Design review of a minibinder for a sigma-70 region 4 domain protein

The starting design was an 81-residue helical minibinder, modelled against an RNA polymerase sigma-70 region 4 domain-containing protein from Desulfosporosinus. The target sequence may cover only one domain of that protein.

Target: MYDNNKIINAMEKCLNNSERTIFKARHGIESVPMTLEQLCSHFNISRDVLKSIESKVLRYLEQEEN

Starting design: MSFLEGLSPEEAIAKLKFILEENVKSEKARKAFDIALKKGIKSGIKFFKMYIEFNNFGPFDKVIAYLLLEKLEEELKKESQ

Folding the sequences together gives this model.
């Protein structure tokens, strides 16, 4: 159901610039993926911030299916 | 640029290993996946699906993992043709 293009589009449509930077770094989009520990340290964010960002992407993807 | 397109089977497996290590903090799980893969890609796919079902993978990580597993299944079908 989902594919690469849908995920990239969702990221671009529903995230702001800083959220996209975090999302790309976590999942290795155009870079080597960071572990959760590395990500939180590098961006000085909590794990809940990443979970919120990923939830936005998932919500967008689910909305597109309906 | 694509992060899930144009991957070789080896690249897909590497990404699956990364996801496994991040969601199941267990050397035992990693070694078991390696053993399953030595039996064949089909065994590795079955193993990974089992771990998703019995562990609390992040919801987005599950989406990525299933897409990578689907890619490996497609490669197996090509080899059987």
């Amino acid at each position: 159901m989902y594919d690469n293009n849908k995920i990239i589009n969702a990221m671009e449509k529903c995230l702001n610039n800083s959220e996209r930077t975090i999302f790309k770094a976590r999942h290795g989009i155009e870079s080597v993926p960071m572990t959760l520990e590395q990500l939180c340290s590098h961006f000085n964010i909590s794990r809940d911030v990443l979970k919120s960002i990923e939830s936005k992407v998932l919500r967008y993807l689910e909305q597109e299916e309906n | 640029m694509s992060f899930l397109e144009g991957l070789s089977p080896e690249e897909a497996i590497a990404k699956l290993k990364f996801i496994l290590e991040e969601n199941v903090k267990s050397e035992k799980a990693r070694k078991a996946f390696d053993i399953a893969l030595k039996k064949g890609i089909k065994s590795g796919i079955k193993f990974f699906k089992m771990y998703i079902e019995f562990n609390n993978f992040g919801p987005f990580d599950k989406v990525i993992a299933y897409l990578l597993l689907e890619k490996l299944e497609e490669e197996l079908k090509k080899e059987s043709q």

All structures and binding effects described here were computed, not measured in a laboratory.

The binder touched the target in three places. Its N-terminal loop laid F3 against target I7 and I29, and L4 and E5 against target N4. On helix 1, F18 rested on target P33 and T35, while E22 formed a salt bridge with target R26 and a hydrogen bond to the backbone of target L36. On helix 4, F60 sat among target I7, F23, H27, E54 and L58, and V63 and L67 touched target Y2. Each variant was made from the running best, initially this design, and replaced it only if predicted to bind better.

Versus the running best, F3→Y with L4→S was predicted to bind worse. Binder Y3 left target I7 and I29 for N4, which the small serine only grazed, and binder E5 lost its contact too. The loop had given up nonpolar packing at both positions, which may explain the decline.

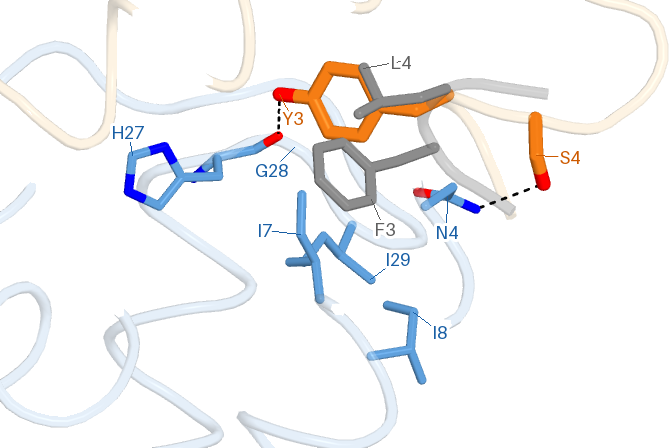
F3→Y and L4→S near target N4, I7 and I29, with old side chains in gray, new ones in orange and target residues in blue. These views use one predicted model apiece and draw its polar contacts as dashes; the text counts only contacts that most of the models share.

It would seem from the model that S2→K with F18→L left affinity about where it was. Binder K2 brushed target G28, and L18 kept no steady contact where the ring had covered target P33 and T35. Binder F60 lost some packing while M1 gained target I8, so gains and losses may have offset each other.

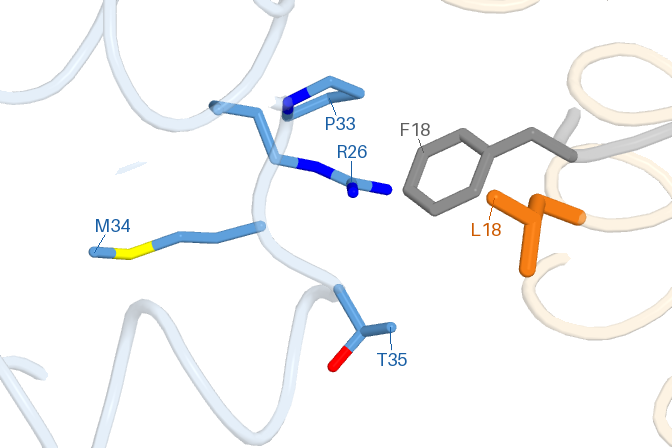
F18→L beside target P33, M34 and T35.

Computationally, the binder carrying L4→I, E5→D and F60→Y bound very unfavorably compared with the running best. No reliable pose emerged, so there were no new contacts to read. Tyrosine would bring a hydroxyl into the largely nonpolar site around target F23 and L58, a possible cost that could not be separated from the loop mutations.

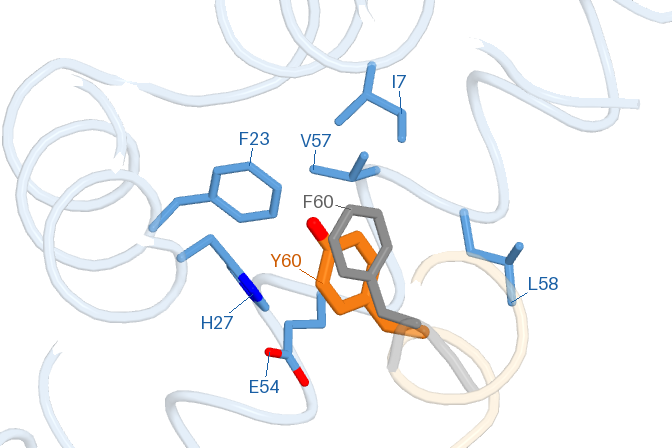
F60→Y among target I7, F23, H27, E54 and L58.

With F3→Y, E5→S and F18→N, the predicted interaction was severely undermined. Binder Y3 only skimmed target H27, S5 hardly reached target N4, and N18 lost target P33 and T35. Binder L4 also let go of target N4. Loosening the loop and helix 1 together was probably more than the interface could absorb.

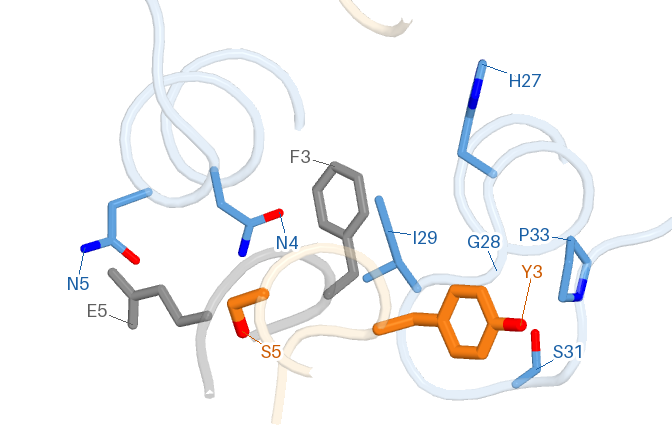
F3→Y and E5→S near target N4, H27 and I29.

L4→S with E22→D left the binder's modelled hold looser than that of the running best. Binder S4 hydrogen-bonded to target N4 in place of packing on it. D22 kept the salt bridge to target R26 but, being one carbon shorter, lost target T35 and the bond to the L36 backbone. Keeping the charge was apparently not enough, though the serine may have shared the blame.

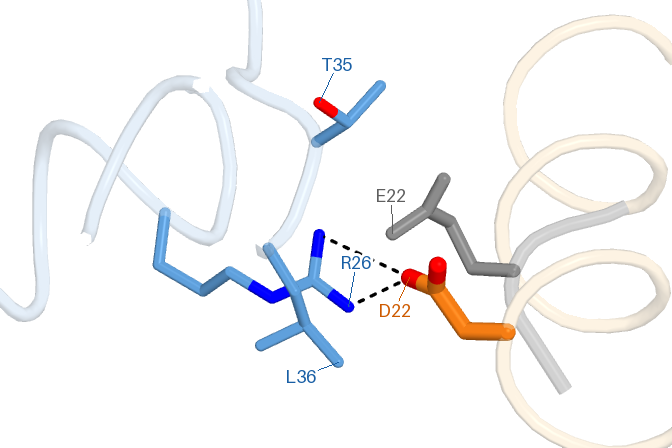
E22→D beside target R26, T35 and L36.

According to the prediction, M1→N, P59→Y and F60→I made the binder much worse at holding the target, and no dependable pose was found. Binder M1 and P59 had contributed little contact, whereas F60 had been well surrounded. Isoleucine branches near the backbone and may have filled that site poorly, although losing the proline could also have disturbed helix 4.

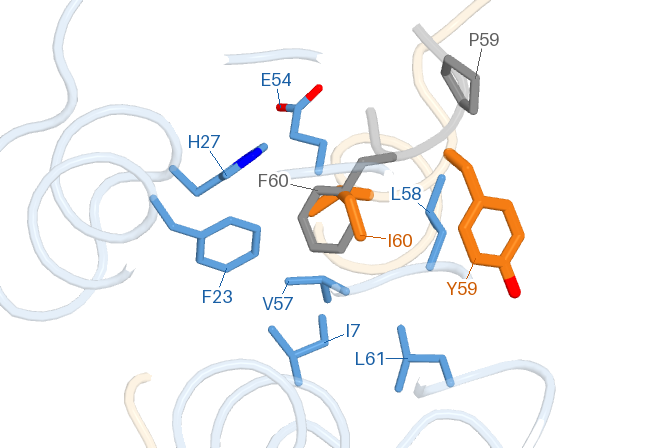
F60→I and P59→Y near target F23, H27, V57 and L58.

Versus the running best, S2→R with F3→L was predicted to bind about equally well. Binder L3 covered target I7 and I29 as phenylalanine had, and R2 just touched target G28. Binder M1 and K15 added hydrogen bonds to the target backbone without evident benefit. Position 3 did not appear to need an aromatic ring.

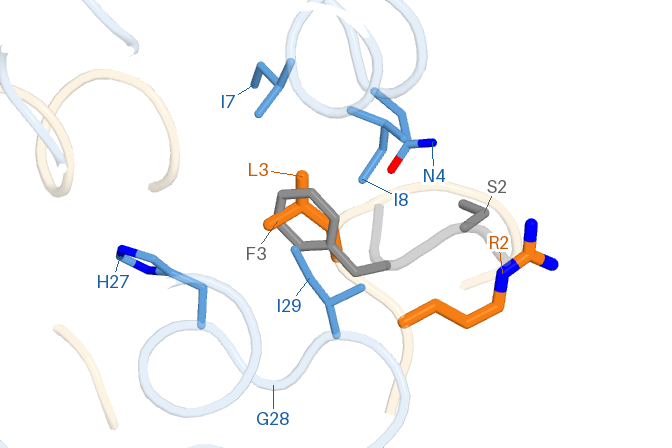
F3→L and S2→R near target I7, G28 and I29.

F3→T with F18→L seemed to leave predicted affinity far lower, and the model could not place the binder with confidence. L18 had been tolerated alongside K2, so suspicion fell on the threonine or on the pairing, which shrank nonpolar side chains at two separate patches.

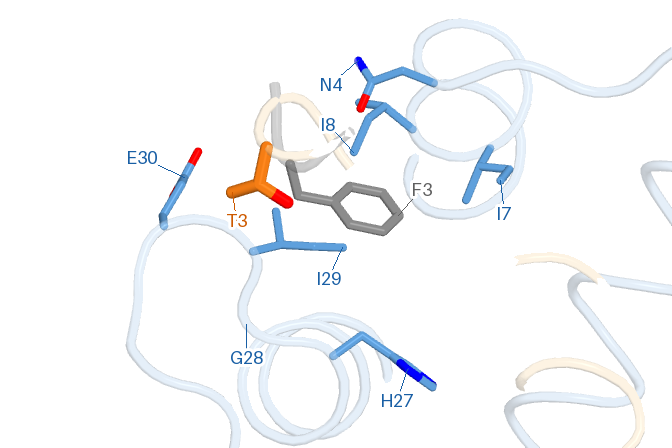
F3→T near target I7 and I29, with the variant laid onto the earlier design's pose.

Computationally, the binder carrying F3→R and E22→K fared far worse than the running best, again without a trustworthy pose. Lysine would put a positive charge opposite target R26, where glutamate had formed a salt bridge, and arginine would put another beside target I7 and I29. Either could have been responsible.

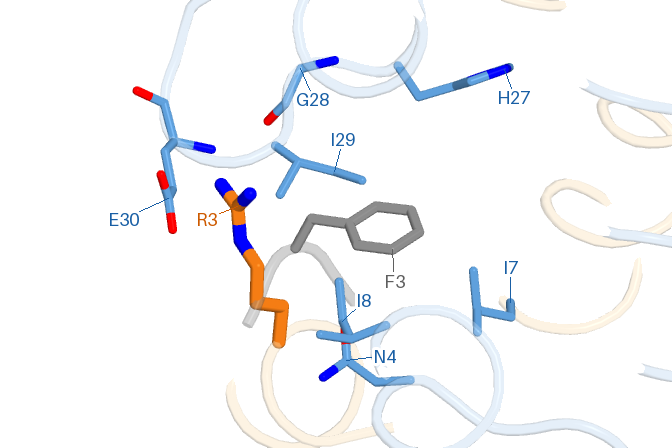
F3→R near target I7, I29 and E30, with the variant laid onto the earlier design's pose.

Due to L4→T and F18→Y, the modelled interaction was weakened. Binder T4 traded packing on target N4 for a hydrogen bond, and Y18 bonded to the backbone of target L36 but lost P33. Binder E5, E22 and F60 each shed some packing too. Exposed hydrogen bonds must compete with water, and these may not have repaid the lost packing.

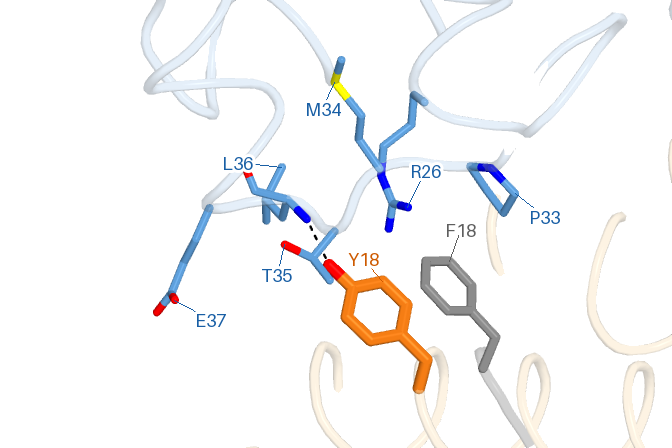
F18→Y beside target P33, T35 and L36.

F3→Y with E22→Q left the predicted hold essentially as it was. Binder Y3 lay on target H27 and I29. Q22 replaced the salt bridge to target R26 with a hydrogen bond and kept both T35 and the L36 backbone bond. Set beside the aspartate variant, this suggested that reach mattered more than negative charge at position 22.

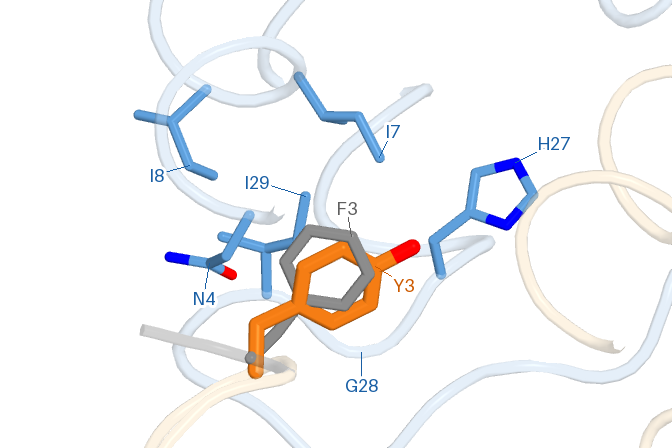
F3→Y near target I7, H27 and I29.

According to the prediction, E5→Q, F18→L and P59→K made the binder worse at holding the target. Binder Q5 still touched target N4 and K59 settled on target L58, but L18 made no steady contact and F60 lost target I7 and L58. Much the same losses had been tolerated in the K2 and L18 variant, so the contacts did not fully explain this result.

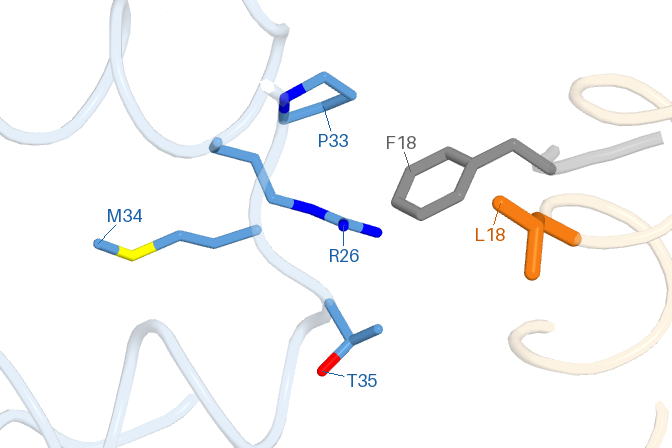
F18→L beside target R26, P33 and T35.

Versus the running best, E5→N, F18→M and V63→W together were predicted to bind far worse, with no credible pose. Tryptophan is much larger than the valine that had touched target Y2, and methionine lacks the flat face that had rested on target P33. Crowding and lost packing were both plausible causes.

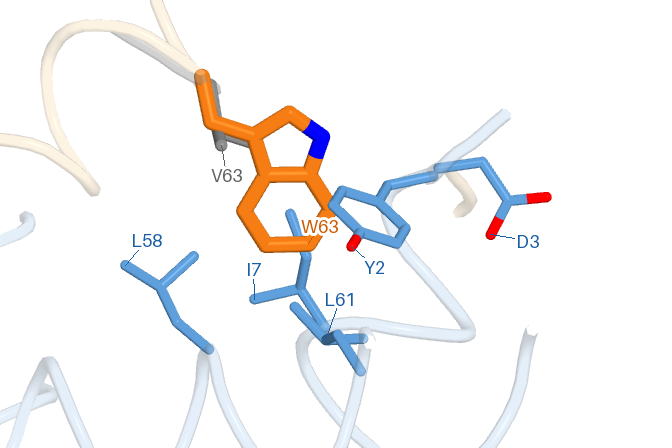
V63→W near target Y2, D3 and I7, with the variant laid onto the earlier design's pose.

It would seem that F3→L with F60→M left predicted affinity higher, and this variant replaced the starting design as the running best. Binder L3 kept target I7 and I29 and added a backbone hydrogen bond to target N4. M60 touched the same residues as F60, while binder I64 gained target H27 and K15 bonded to the backbone of target G28. Since L3 had made little difference alongside R2, the flexible methionine may have let helix 4 seat better, but it was never tested alone.

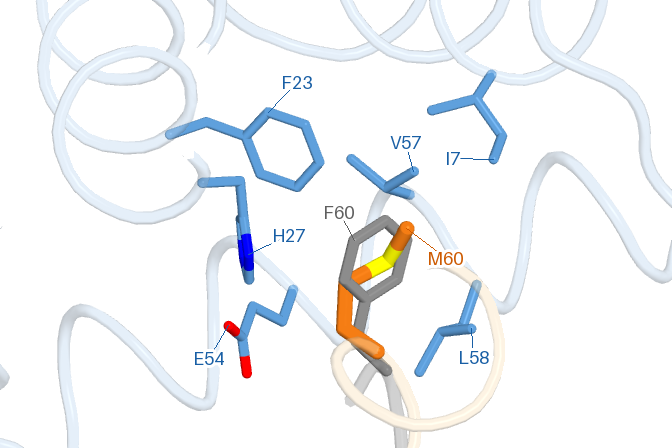
F60→M among target I7, F23, H27, E54 and L58.

Computationally, the binder carrying M1→V and M60→Y bound very unfavorably compared with the new running best, and its pose was unresolved. Binder M1 had only grazed target I29 and E30, whereas M60 had been closely packed. Both variants with Y60 had now lost their pose, suggesting that the site around target F23 did not accommodate the hydroxyl-bearing ring.

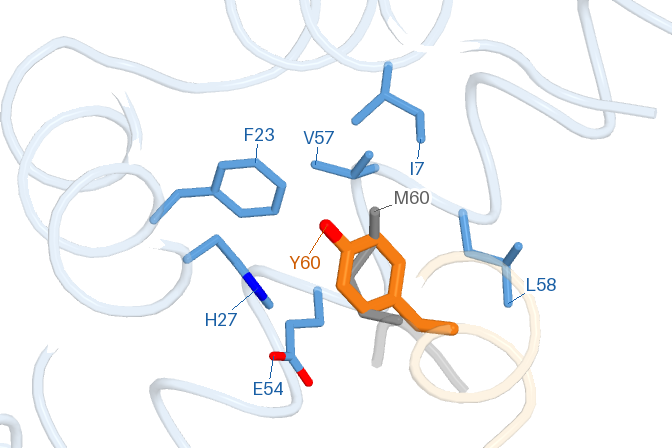
M60→Y among target F23, H27, E54 and L58.

With S2→A, F18→L and E22→S, the computed interaction was badly undermined. Binder A2 lost the serine's hydrogen bond to target N4, and L4 came away from that residue too. L18 kept target P33 but not M34 or T35, and S22 kept only a hydrogen bond to target R26. A new salt bridge from binder D61 to R26 apparently could not make up for the thinner contacts.

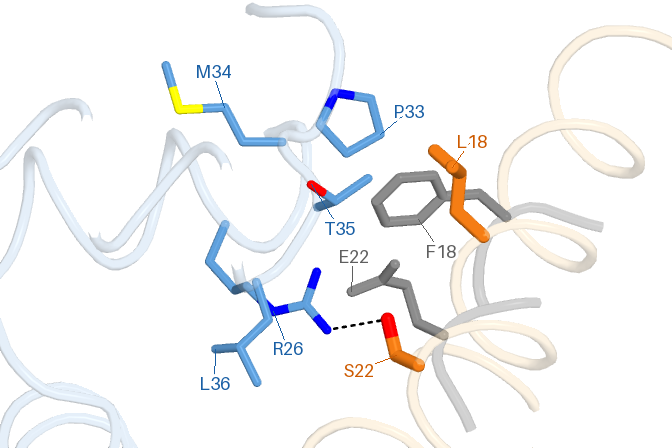
E22→S and F18→L beside target R26, P33, T35 and L36.

F18→K, P59→I and L67→Q left the modelled hold far looser, with the binder in a different pose. Binder I59 took over much of the site M60 had filled, touching target I7, F23, H27 and I29. Q67 left target D3 and I7 to bond with S55, and K18 had no steady partner. Making two packing residues polar may have destabilized the original arrangement.

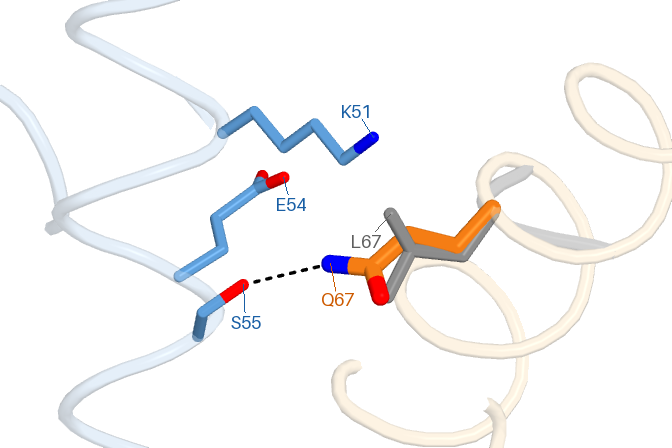
L67→Q near target K51, E54 and S55, with the old binder laid onto the new pose.

According to the prediction, L3→G with L67→V made the binder better at holding the target, and both were carried forward. Binder G3 gave up packing on target I7 and I29, but its backbone bonded to target E30, and binder L4 shifted onto I29. The backbone of binder S2 bonded to target N4, and K15 reached the backbone of target S31. V67 kept target D3 but lost I7. Glycine's flexibility may have let the loop lie closer, though the valine's share was unknown.

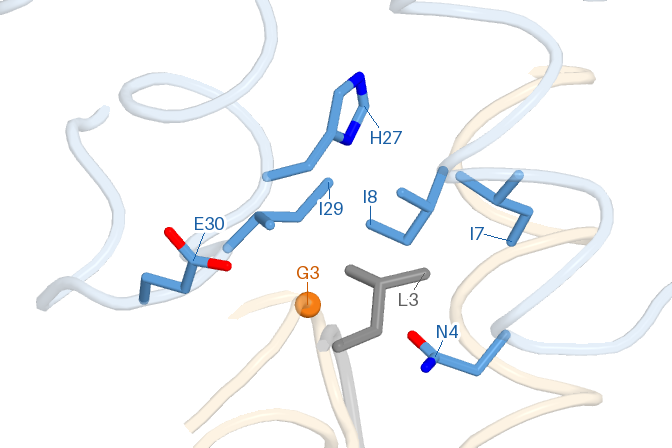
L3→G near target N4, I7, I29 and E30.

Versus that running best, S2→K, L4→Y and E79→A together were predicted to bind better, and all were kept. The backbone of binder K2 bonded to target E30 as well as N4. Y4 retained the contacts with target N4 and I29 and added a hydrogen bond to the backbone of target H27, while binder M1 gained target M11. Position 79 made no steady contact before or after. The loop was therefore the likelier source of the gain, with tyrosine offering packing and a hydrogen bond at once.

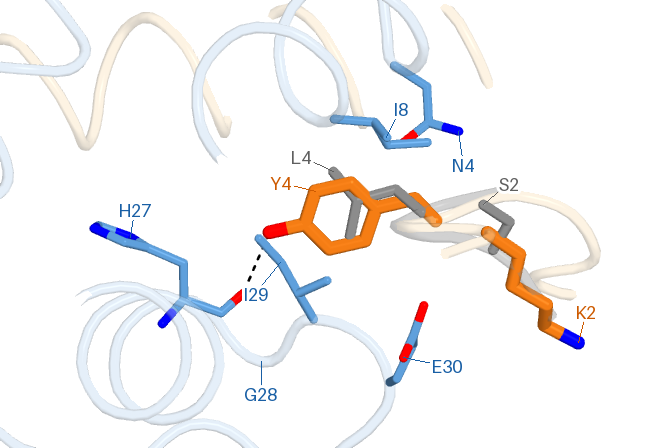
L4→Y and S2→K near target N4, H27, I29 and E30.

That variant was the best overall. It differed from the start by S2→K, F3→G, L4→Y, F60→M, L67→V and E79→A, and was predicted to bind far better, with a confidently modelled interface.

Final design: MKGYEGLSPEEAIAKLKFILEENVKSEKARKAFDIALKKGIKSGIKFFKMYIEFNNFGPMDKVIAYVLLEKLEEELKKASQ

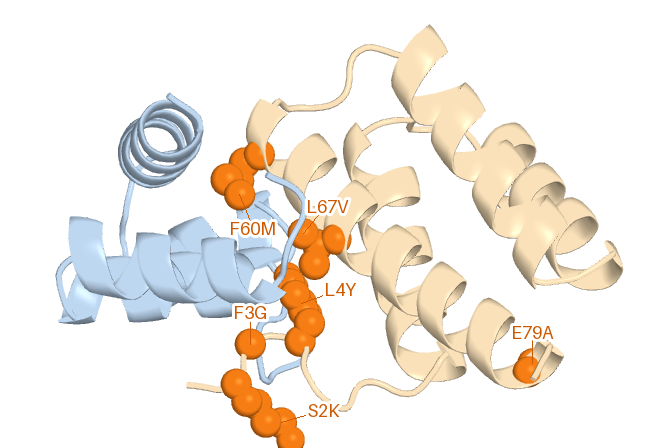
The final complex, with the target in pale blue, the binder in pale orange and side chains that differ from the start as orange spheres.

For this target, the predictions favored a flexible N-terminal loop whose backbone could bond to target N4 and E30. Glycine at binder position 3 suited that arrangement, with Y4 covering target I29 and bonding to the H27 backbone, and M1 lying on target I8 and M11. Serine, threonine and isoleucine at position 4, and threonine and arginine at position 3, appeared only in variants predicted to bind worse.

On helix 1, they favored phenylalanine at binder position 18 over target P33, M34 and T35, and K15 within reach of the backbone of target G28 and S31. Position 22 did best with a long polar side chain, glutamate or glutamine, spanning target R26 and the L36 backbone. Shorter or positively charged residues there looked worth avoiding.

On helix 4, they favored methionine at binder position 60 against target F23, H27, E54, V57 and L58, with phenylalanine workable and tyrosine and isoleucine disfavored. Modest nonpolar residues completed the surface: P59 on target L58, I64 on target H27, and V63 and V67 near target Y2, where tryptophan and glutamine, respectively, accompanied large predicted losses. Because every variant combined mutations, these preferences remained inferences about the individual positions.